Biochemist: The starting design is a 74-residue minibinder against a ModE family transcriptional regulator from Pseudomonadota.

Target: MRVTVGDVIAIGPGKIALLEALDATGSITAAAKSLDMSYRRAWLLIDETNKALKEPAVATAAGGAKGGGSALTDSGRALVALYRQIEDSALAACKTDIKRLLKLLAS

Starting binder: GEEEEREIRESAKASMANFVKEKQVFGGEPVTEKELIENARFHVEMFAEYKGISDERIIDRLTREVLREVRKAQ

Folding the sequences together gives this model.
């Protein structure tokens, strides 16, 4: 599922997976590595996500007292939770249609 | 202008500081000279783009300034 604002994909599977990896690792670098993604691409995806939201999803502590790192904000955690809930609700509501669709796929 | 360039430099410097910390603290790997140069330029280019600045001379100068500051902090 992709949610767009104009020509920008505000949220989608790639950005959500990155936010989840960031939540698990505490680091943009480690999150990117876990997804076989470059640091630059991960940084850009996070920057785009933050710009698309009223409140940023990710906060960083550059040069901070705690040795740096990146973390989901309350808004970022809410975004991930809501996105996954929407996916779960759609799967539950469309179970029969999804089964019919899968029978059409080559694999 | 000078204010826009200051904003680009400070934003890129902050992003670089976080990159270096994360690489060292969470990754357990030293940051290579190549990584410093490439990512400093990357962050300067991105913040310059947000300000509508594409002049290579300005980008090159700001990149050198950011690298100087990042190296001092180590």
């Amino acid at each position: 599922m992709r949610v767009t604002v104009g020509d920008v994909i505000a949220i989608g599977p790639g950005k959500i997976a990155l936010l989840e990896a960031l939540d698990a690792t505490g680091s943009i670098t480690a999150a990117a590595k876990s997804l076989d993604m470059s640091y630059r691409r991960a940084w850009l995806l996070i920057d785009e996500t933050n710009k698309a939201l009223k409140e940023p999803a990710v906060a960083t502590a550059a040069g901070g007292a705690k040795g740096g790192g990146s973390a989901l904000t309350d808004s970022g955690r809410a975004l991930v939770a809501l996105y996954r809930q929407i996916e779960d609700s759609a799967l539950a509501a469309c179970k029969t249609d999804i089964k019919r669709l899968l029978k059409l796929l080559a694999s | 202008g000078e204010e826009e360039e200051r904003e680009i430099r400070e934003s890129a410097k902050a992003s670089m500081a976080n990159f270096v910390k994360e690489k060292q603290v969470f990754g357990g790997e030293p940051v290579t000279e190549k990584e410093l140069i490439e990512n400093a330029r990357f962050h300067v280019e991105m913040f310059a783009e947000y300000k509508g600045i594409s002049d290579e001379r300005i980008i090159d100068r700001l990149t050198r300034e950011v690298l100087r500051e990042v190296r001092k902090a180590q």

How does it sit?

Structural biologist: The structures and binding outcomes here are all computed, with none measured experimentally. The binder's first helix lies against the target's Ser27 region and a glycine-rich loop leading into Ser70. Its second helix covers a target helix bearing Tyr39, Arg40, Trp43, Leu44 and Asp47.

Biochemist: The first candidate is N18H/E22H. Binder Asn18 hydrogen-bonds to target Gly69 and Ser70, and binder Glu22 to target Ser27, Ser70 and the backbone of Ile28 and Thr29. Gain, loss or neutral?

Structural biologist: A predicted loss. No reliable binding pose emerges. The rings probably fit this polar network poorly, though the pair doesn't separate their effects.

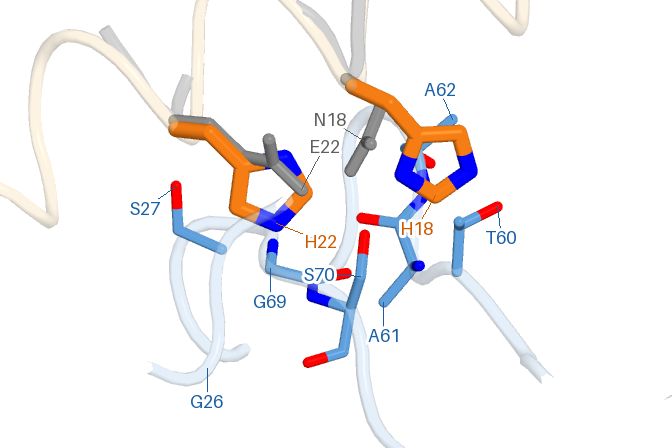
N18H/E22H near target Ser27, Thr60 and Ser70, with old side chains gray, new ones orange and target residues blue. Dashes in these pictures mark polar contacts in a single prediction; the description keeps to bonds found in a majority of the models.

Biochemist: Binder Gly27, in the first helix, has no lasting contact with the target. How does G27E affect recognition?

Structural biologist: Predicted recognition improves. The glutamate hydrogen-bonds to target Thr29 and the Ala30 backbone, and forms a salt bridge with Lys33. It likely helps by reaching polar partners that glycine cannot, and may also steady the helix. This becomes the template, the best design so far, on which further substitutions are made.

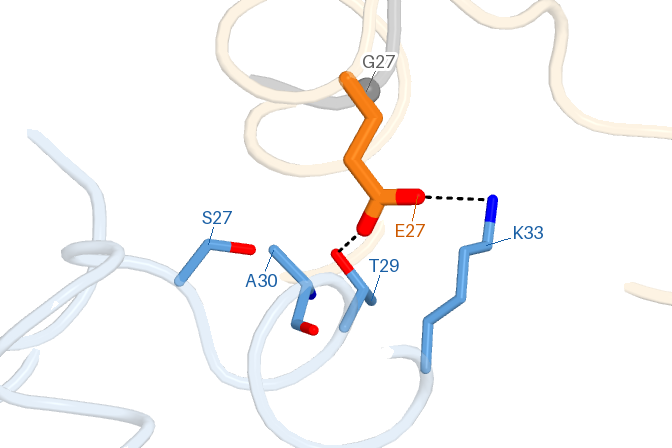
G27E beside target Thr29, Ala30 and Lys33.

Biochemist: Binder Lys21 meets target Gly67 and Gly68, while binder Met46, in the second helix, rests on target Trp43. Is K21Y/M46Q an upgrade?

Structural biologist: Yes, a predicted upgrade, and both substitutions carry forward. The tyrosine lies against the same glycines, and the glutamine touches target Trp43 and Leu44. Glycines leave the backbone exposed, which may suit a flat ring, but either substitution could be responsible.

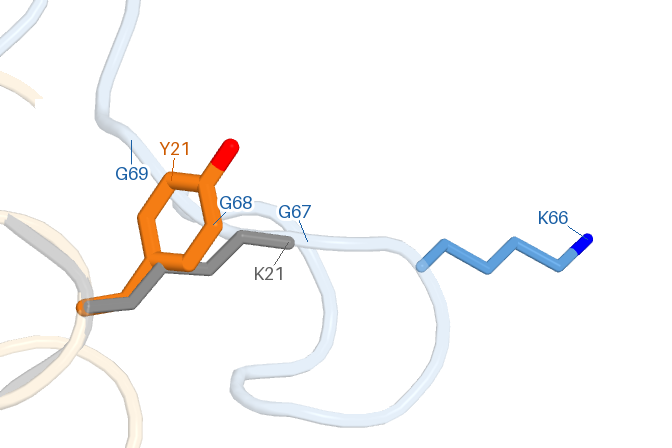
K21Y beside target Gly67, Gly68 and Gly69.

Biochemist: Y21E/F42W replaces that tyrosine on the glycine loop, along with binder Phe42, which nestles against target Arg40, Trp43 and Leu44. True or false: candidate and template bind about equally?

Structural biologist: False; the candidate is predicted to bind worse. Both new residues keep the old partners, and the glutamate adds a hydrogen bond to the target's Gly68 backbone, but several contacts with target Thr29 disappear. Losing one ring or enlarging the other may shift the binder.

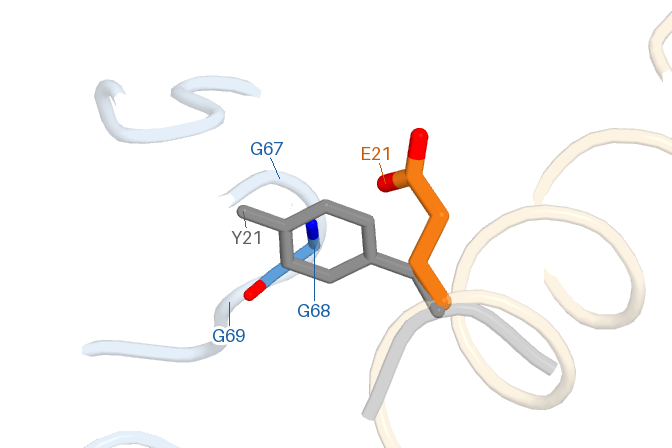
Y21E against target Gly67, Gly68 and Gly69.

Biochemist: N18F/E22P changes the two binder residues that hydrogen-bond to target Ser70 and nearby backbone. Does the binder attach better?

Structural biologist: No, it is expected to attach far less well, and its placement is uncertain. Neither side chain can supply those hydrogen bonds, and proline may also distort the first helix.

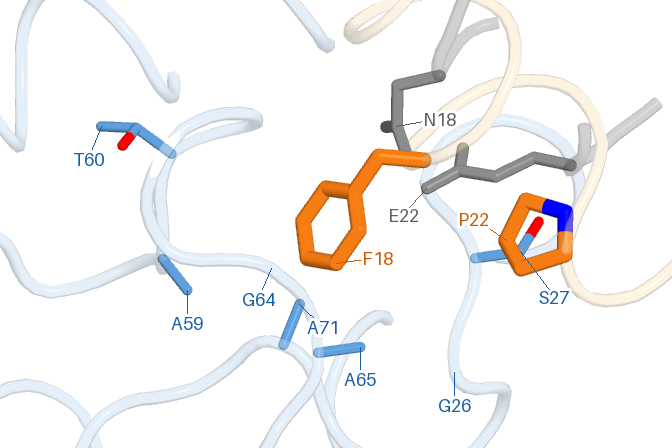
N18F/E22P with target Gly26, Ser27 and Thr60.

Biochemist: Take N18H alone, where the asparagine touches target Thr60 and bonds to Gly69 and Ser70. Is that a gain, a loss or neutral?

Structural biologist: A computed loss. Histidine keeps both hydrogen bonds and still touches target Thr60, so the contacts don't explain it. Perhaps the smaller amide fits with less strain.

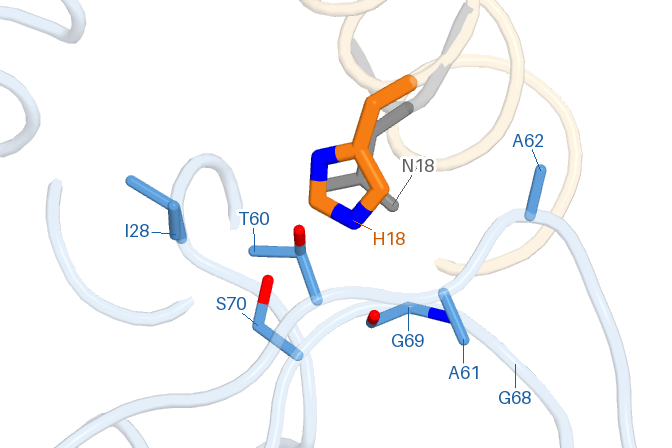
N18H among target Thr60, Gly69 and Ser70.

Biochemist: Binder Glu27 now hydrogen-bonds to target Thr29, while binder Tyr50 bonds to target Asp47 and leans on Lys51. What does E27R/Y50R do to recognition?

Structural biologist: Recognition suffers in the prediction. Binder Arg50 makes a salt bridge with target Asp47, but sits near Lys51, and binder Arg27 approaches target Lys33. Repulsion between positive charges at either site could outweigh the new bridge.

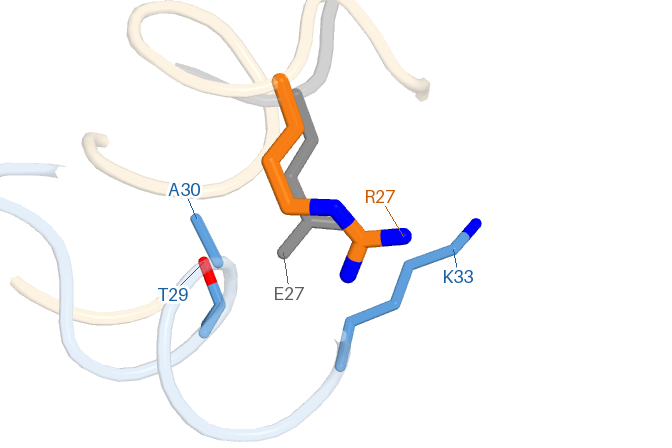
E27R beside target Thr29, Ala30 and Lys33.

Biochemist: F42I replaces only the binder ring that contacts target Arg40, Trp43 and Leu44. Is it an upgrade over the template?

Structural biologist: No, it's a large predicted downgrade, with no dependable pose. Being hydrophobic is apparently not enough here: the shorter, branched isoleucine probably cannot span those three side chains as a flat ring does.

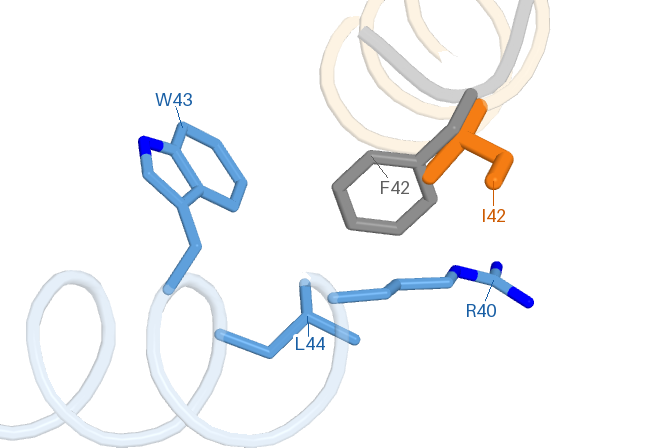
F42I with target Arg40, Trp43 and Leu44.

Biochemist: Binder Tyr21 covers target Gly67 and Gly68, and binder His43 hydrogen-bonds to target Tyr39 while touching Trp43. Suppose Y21H/H43D binds about as well as the template. True or false?

Structural biologist: False; modelled binding is far worse, and the binder cannot be placed with confidence. A short, charged aspartate seems a poor match for two aromatic neighbors, although the smaller ring at binder position 21 may contribute.

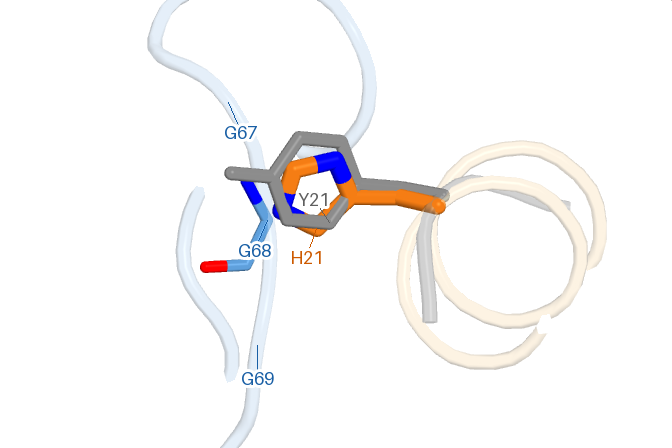
Y21H near target Gly67, Gly68 and Gly69.

Biochemist: Back to binder Phe42, against target Arg40, Trp43 and Leu44. Is attachment better after F42D?

Structural biologist: No, predicted attachment is far weaker. The aspartate touches only target Arg40, without a salt bridge, and contacts along the binder's first helix rearrange. Covering target Trp43 and Leu44 seems to matter more than offering the arginine an opposite charge.

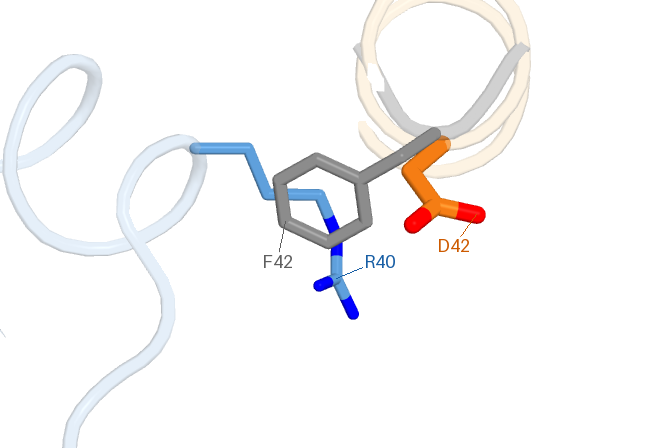
F42D beside target Arg40.

Biochemist: Binder Phe19, in the first helix, touches target Thr29 and Tyr39. Would you label F19E a gain, a loss or neutral?

Structural biologist: A large predicted loss, leaving no trustworthy pose. The likely cost is removing an aromatic contact and placing a charge where it would be partly shielded from water.

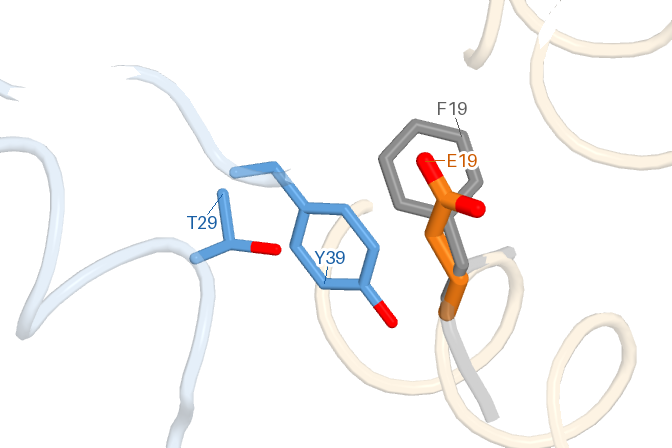
F19E with target Thr29 and Tyr39.

Biochemist: Binder Glu22 bonds to target Ser27, Ile28, Thr29 and Ser70, and binder Phe47 rests against target Trp43. How does recognition respond to E22I/F47W?

Structural biologist: It is predicted to suffer greatly, and no clear pose emerges. A carboxylate suits the exposed backbone amides where a target helix begins, and isoleucine cannot accept their hydrogen bonds. That is a plausible cause, but the bulkier tryptophan could also interfere.

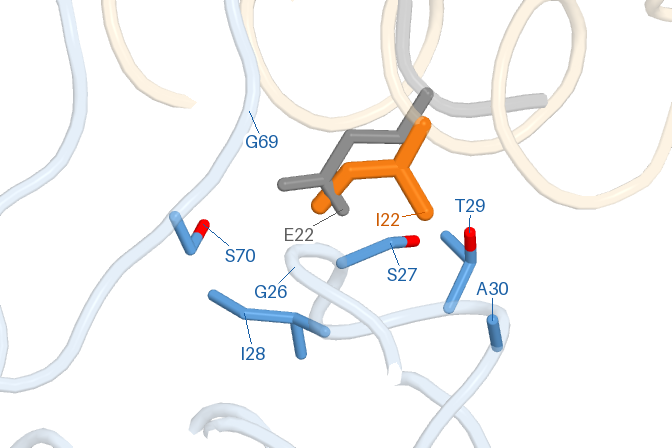
E22I near target Ser27, Ile28, Thr29 and Ser70.

Biochemist: In the first helix, binder Ala17 makes no consistent contact, while binder Phe26 lies on target Gly26, Ser27 and Gly69. Does A17L/F26I count as an upgrade?

Structural biologist: Yes, it's a computed upgrade and becomes the template. The leucine reaches target Gly63, the isoleucine keeps only target Ser27, and binder Asn18 and Tyr21 now settle against target Gly69. The helix may sit more snugly along the loop, though neither substitution can be credited alone.

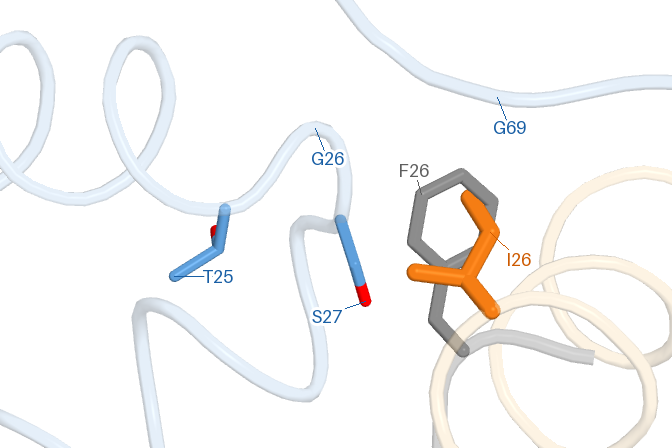
F26I beside target Gly26, Ser27 and Gly69.

Biochemist: L17M/I26L changes those same residues, now touching target Gly63 and Ser27 respectively. The claim is that it binds about as well as the template. True or false?

Structural biologist: True, the two are predicted to bind about equally, so the template stays. The methionine only grazes target Gly63 and Gly64, and the leucine brushes target Gly26, Ser27 and Gly69. These positions seem to tolerate some variety in hydrophobic shape.

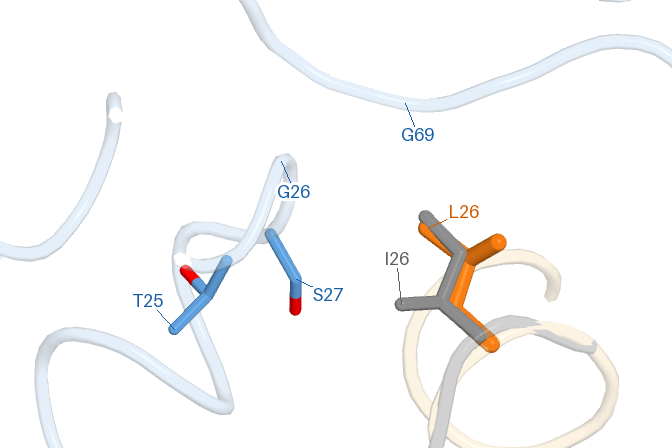
I26L near target Gly26, Ser27 and Gly69.

Biochemist: Binder His43 sits against target Tyr39 and Trp43, hydrogen-bonding to the former. Does the binder attach better with H43Y?

Structural biologist: No, it is predicted to attach less well. Tyrosine keeps those interactions, but contacts elsewhere vanish, including binder Leu17 with target Gly63 and binder Asn39 with target Tyr39. The longer side chain may nudge the binder out of position.

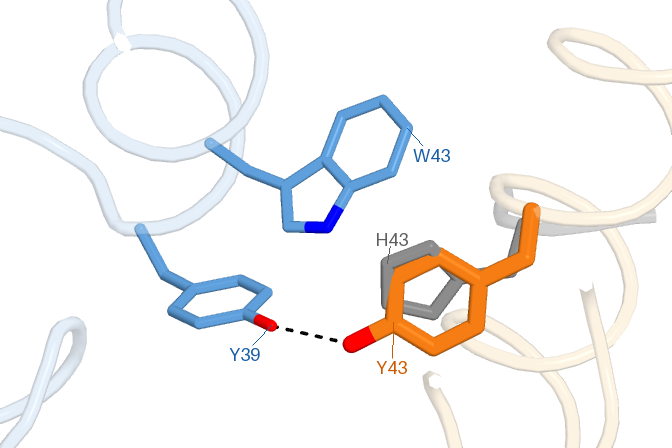
H43Y against target Tyr39 and Trp43.

Biochemist: Binder Glu22 now bonds to target Ser70 and the Ile28 backbone, and binder Ile26 touches target Ser27. Is E22K/I26L a gain, a loss or neutral?

Structural biologist: A large computed loss, without a reliable pose. Since I26L is tolerated alongside L17M, suspicion falls on the lysine, which reverses the charge and cannot accept hydrogen bonds as glutamate does.

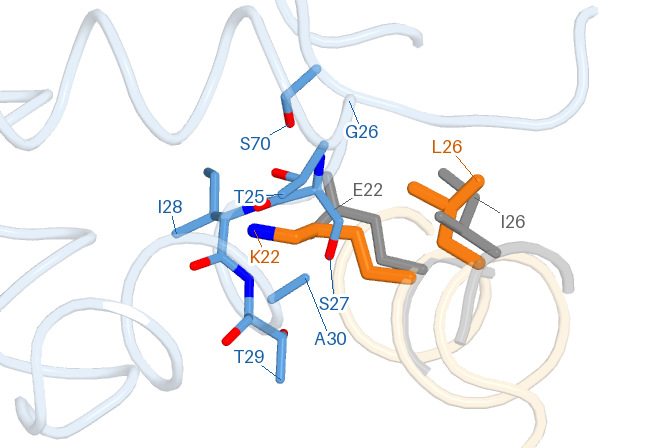
E22K/I26L near target Ser27, Ile28 and Ser70.

Biochemist: Which design is best overall?

Structural biologist: The one carrying A17L/K21Y/F26I/G27E/M46Q. It is predicted to bind far better than the start, with a confidently modelled interface.

Its sequence: GEEEEREIRESAKASMLNFVYEKQVIEGEPVTEKELIENARFHVEQFAEYKGISDERIIDRLTREVLREVRKAQ

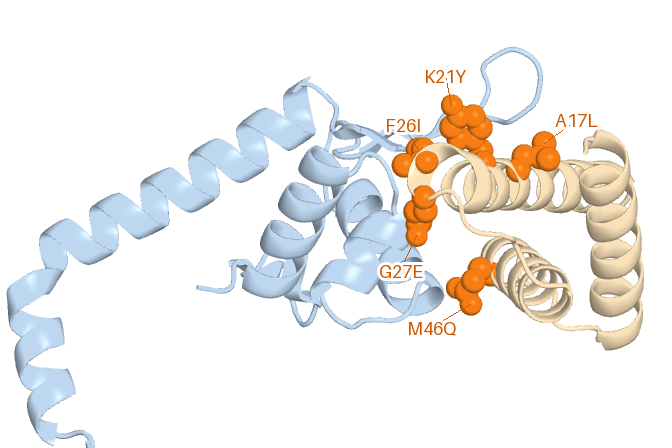
The final complex, with the target pale blue, the binder pale orange and side chains that differ from the start as orange spheres.

Biochemist: What does this target want from a binder?

Structural biologist: The predictions favor a polar anchor beside an aromatic patch. The anchor is binder Asn18 and Glu22, a small amide and a carboxylate that bond to target Ser70 and nearby backbone. The patch includes binder Phe19, Phe42 and His43, covering target Tyr39, Arg40, Trp43 and Leu44. Shape appears to matter there, with phenylalanine preferred to isoleucine at 42 and histidine to tyrosine at 43.

Around these, the predictions favor glutamate at binder position 27, near target Thr29 and Lys33. They also favor tyrosine at 21 with glutamine at 46, and medium-sized hydrophobic residues at 17 and 26, though that evidence comes from paired substitutions. They argue against replacing the anchor, putting acidic residues in the aromatic patch, or bringing positive charges toward target Lys33 and Lys51 together.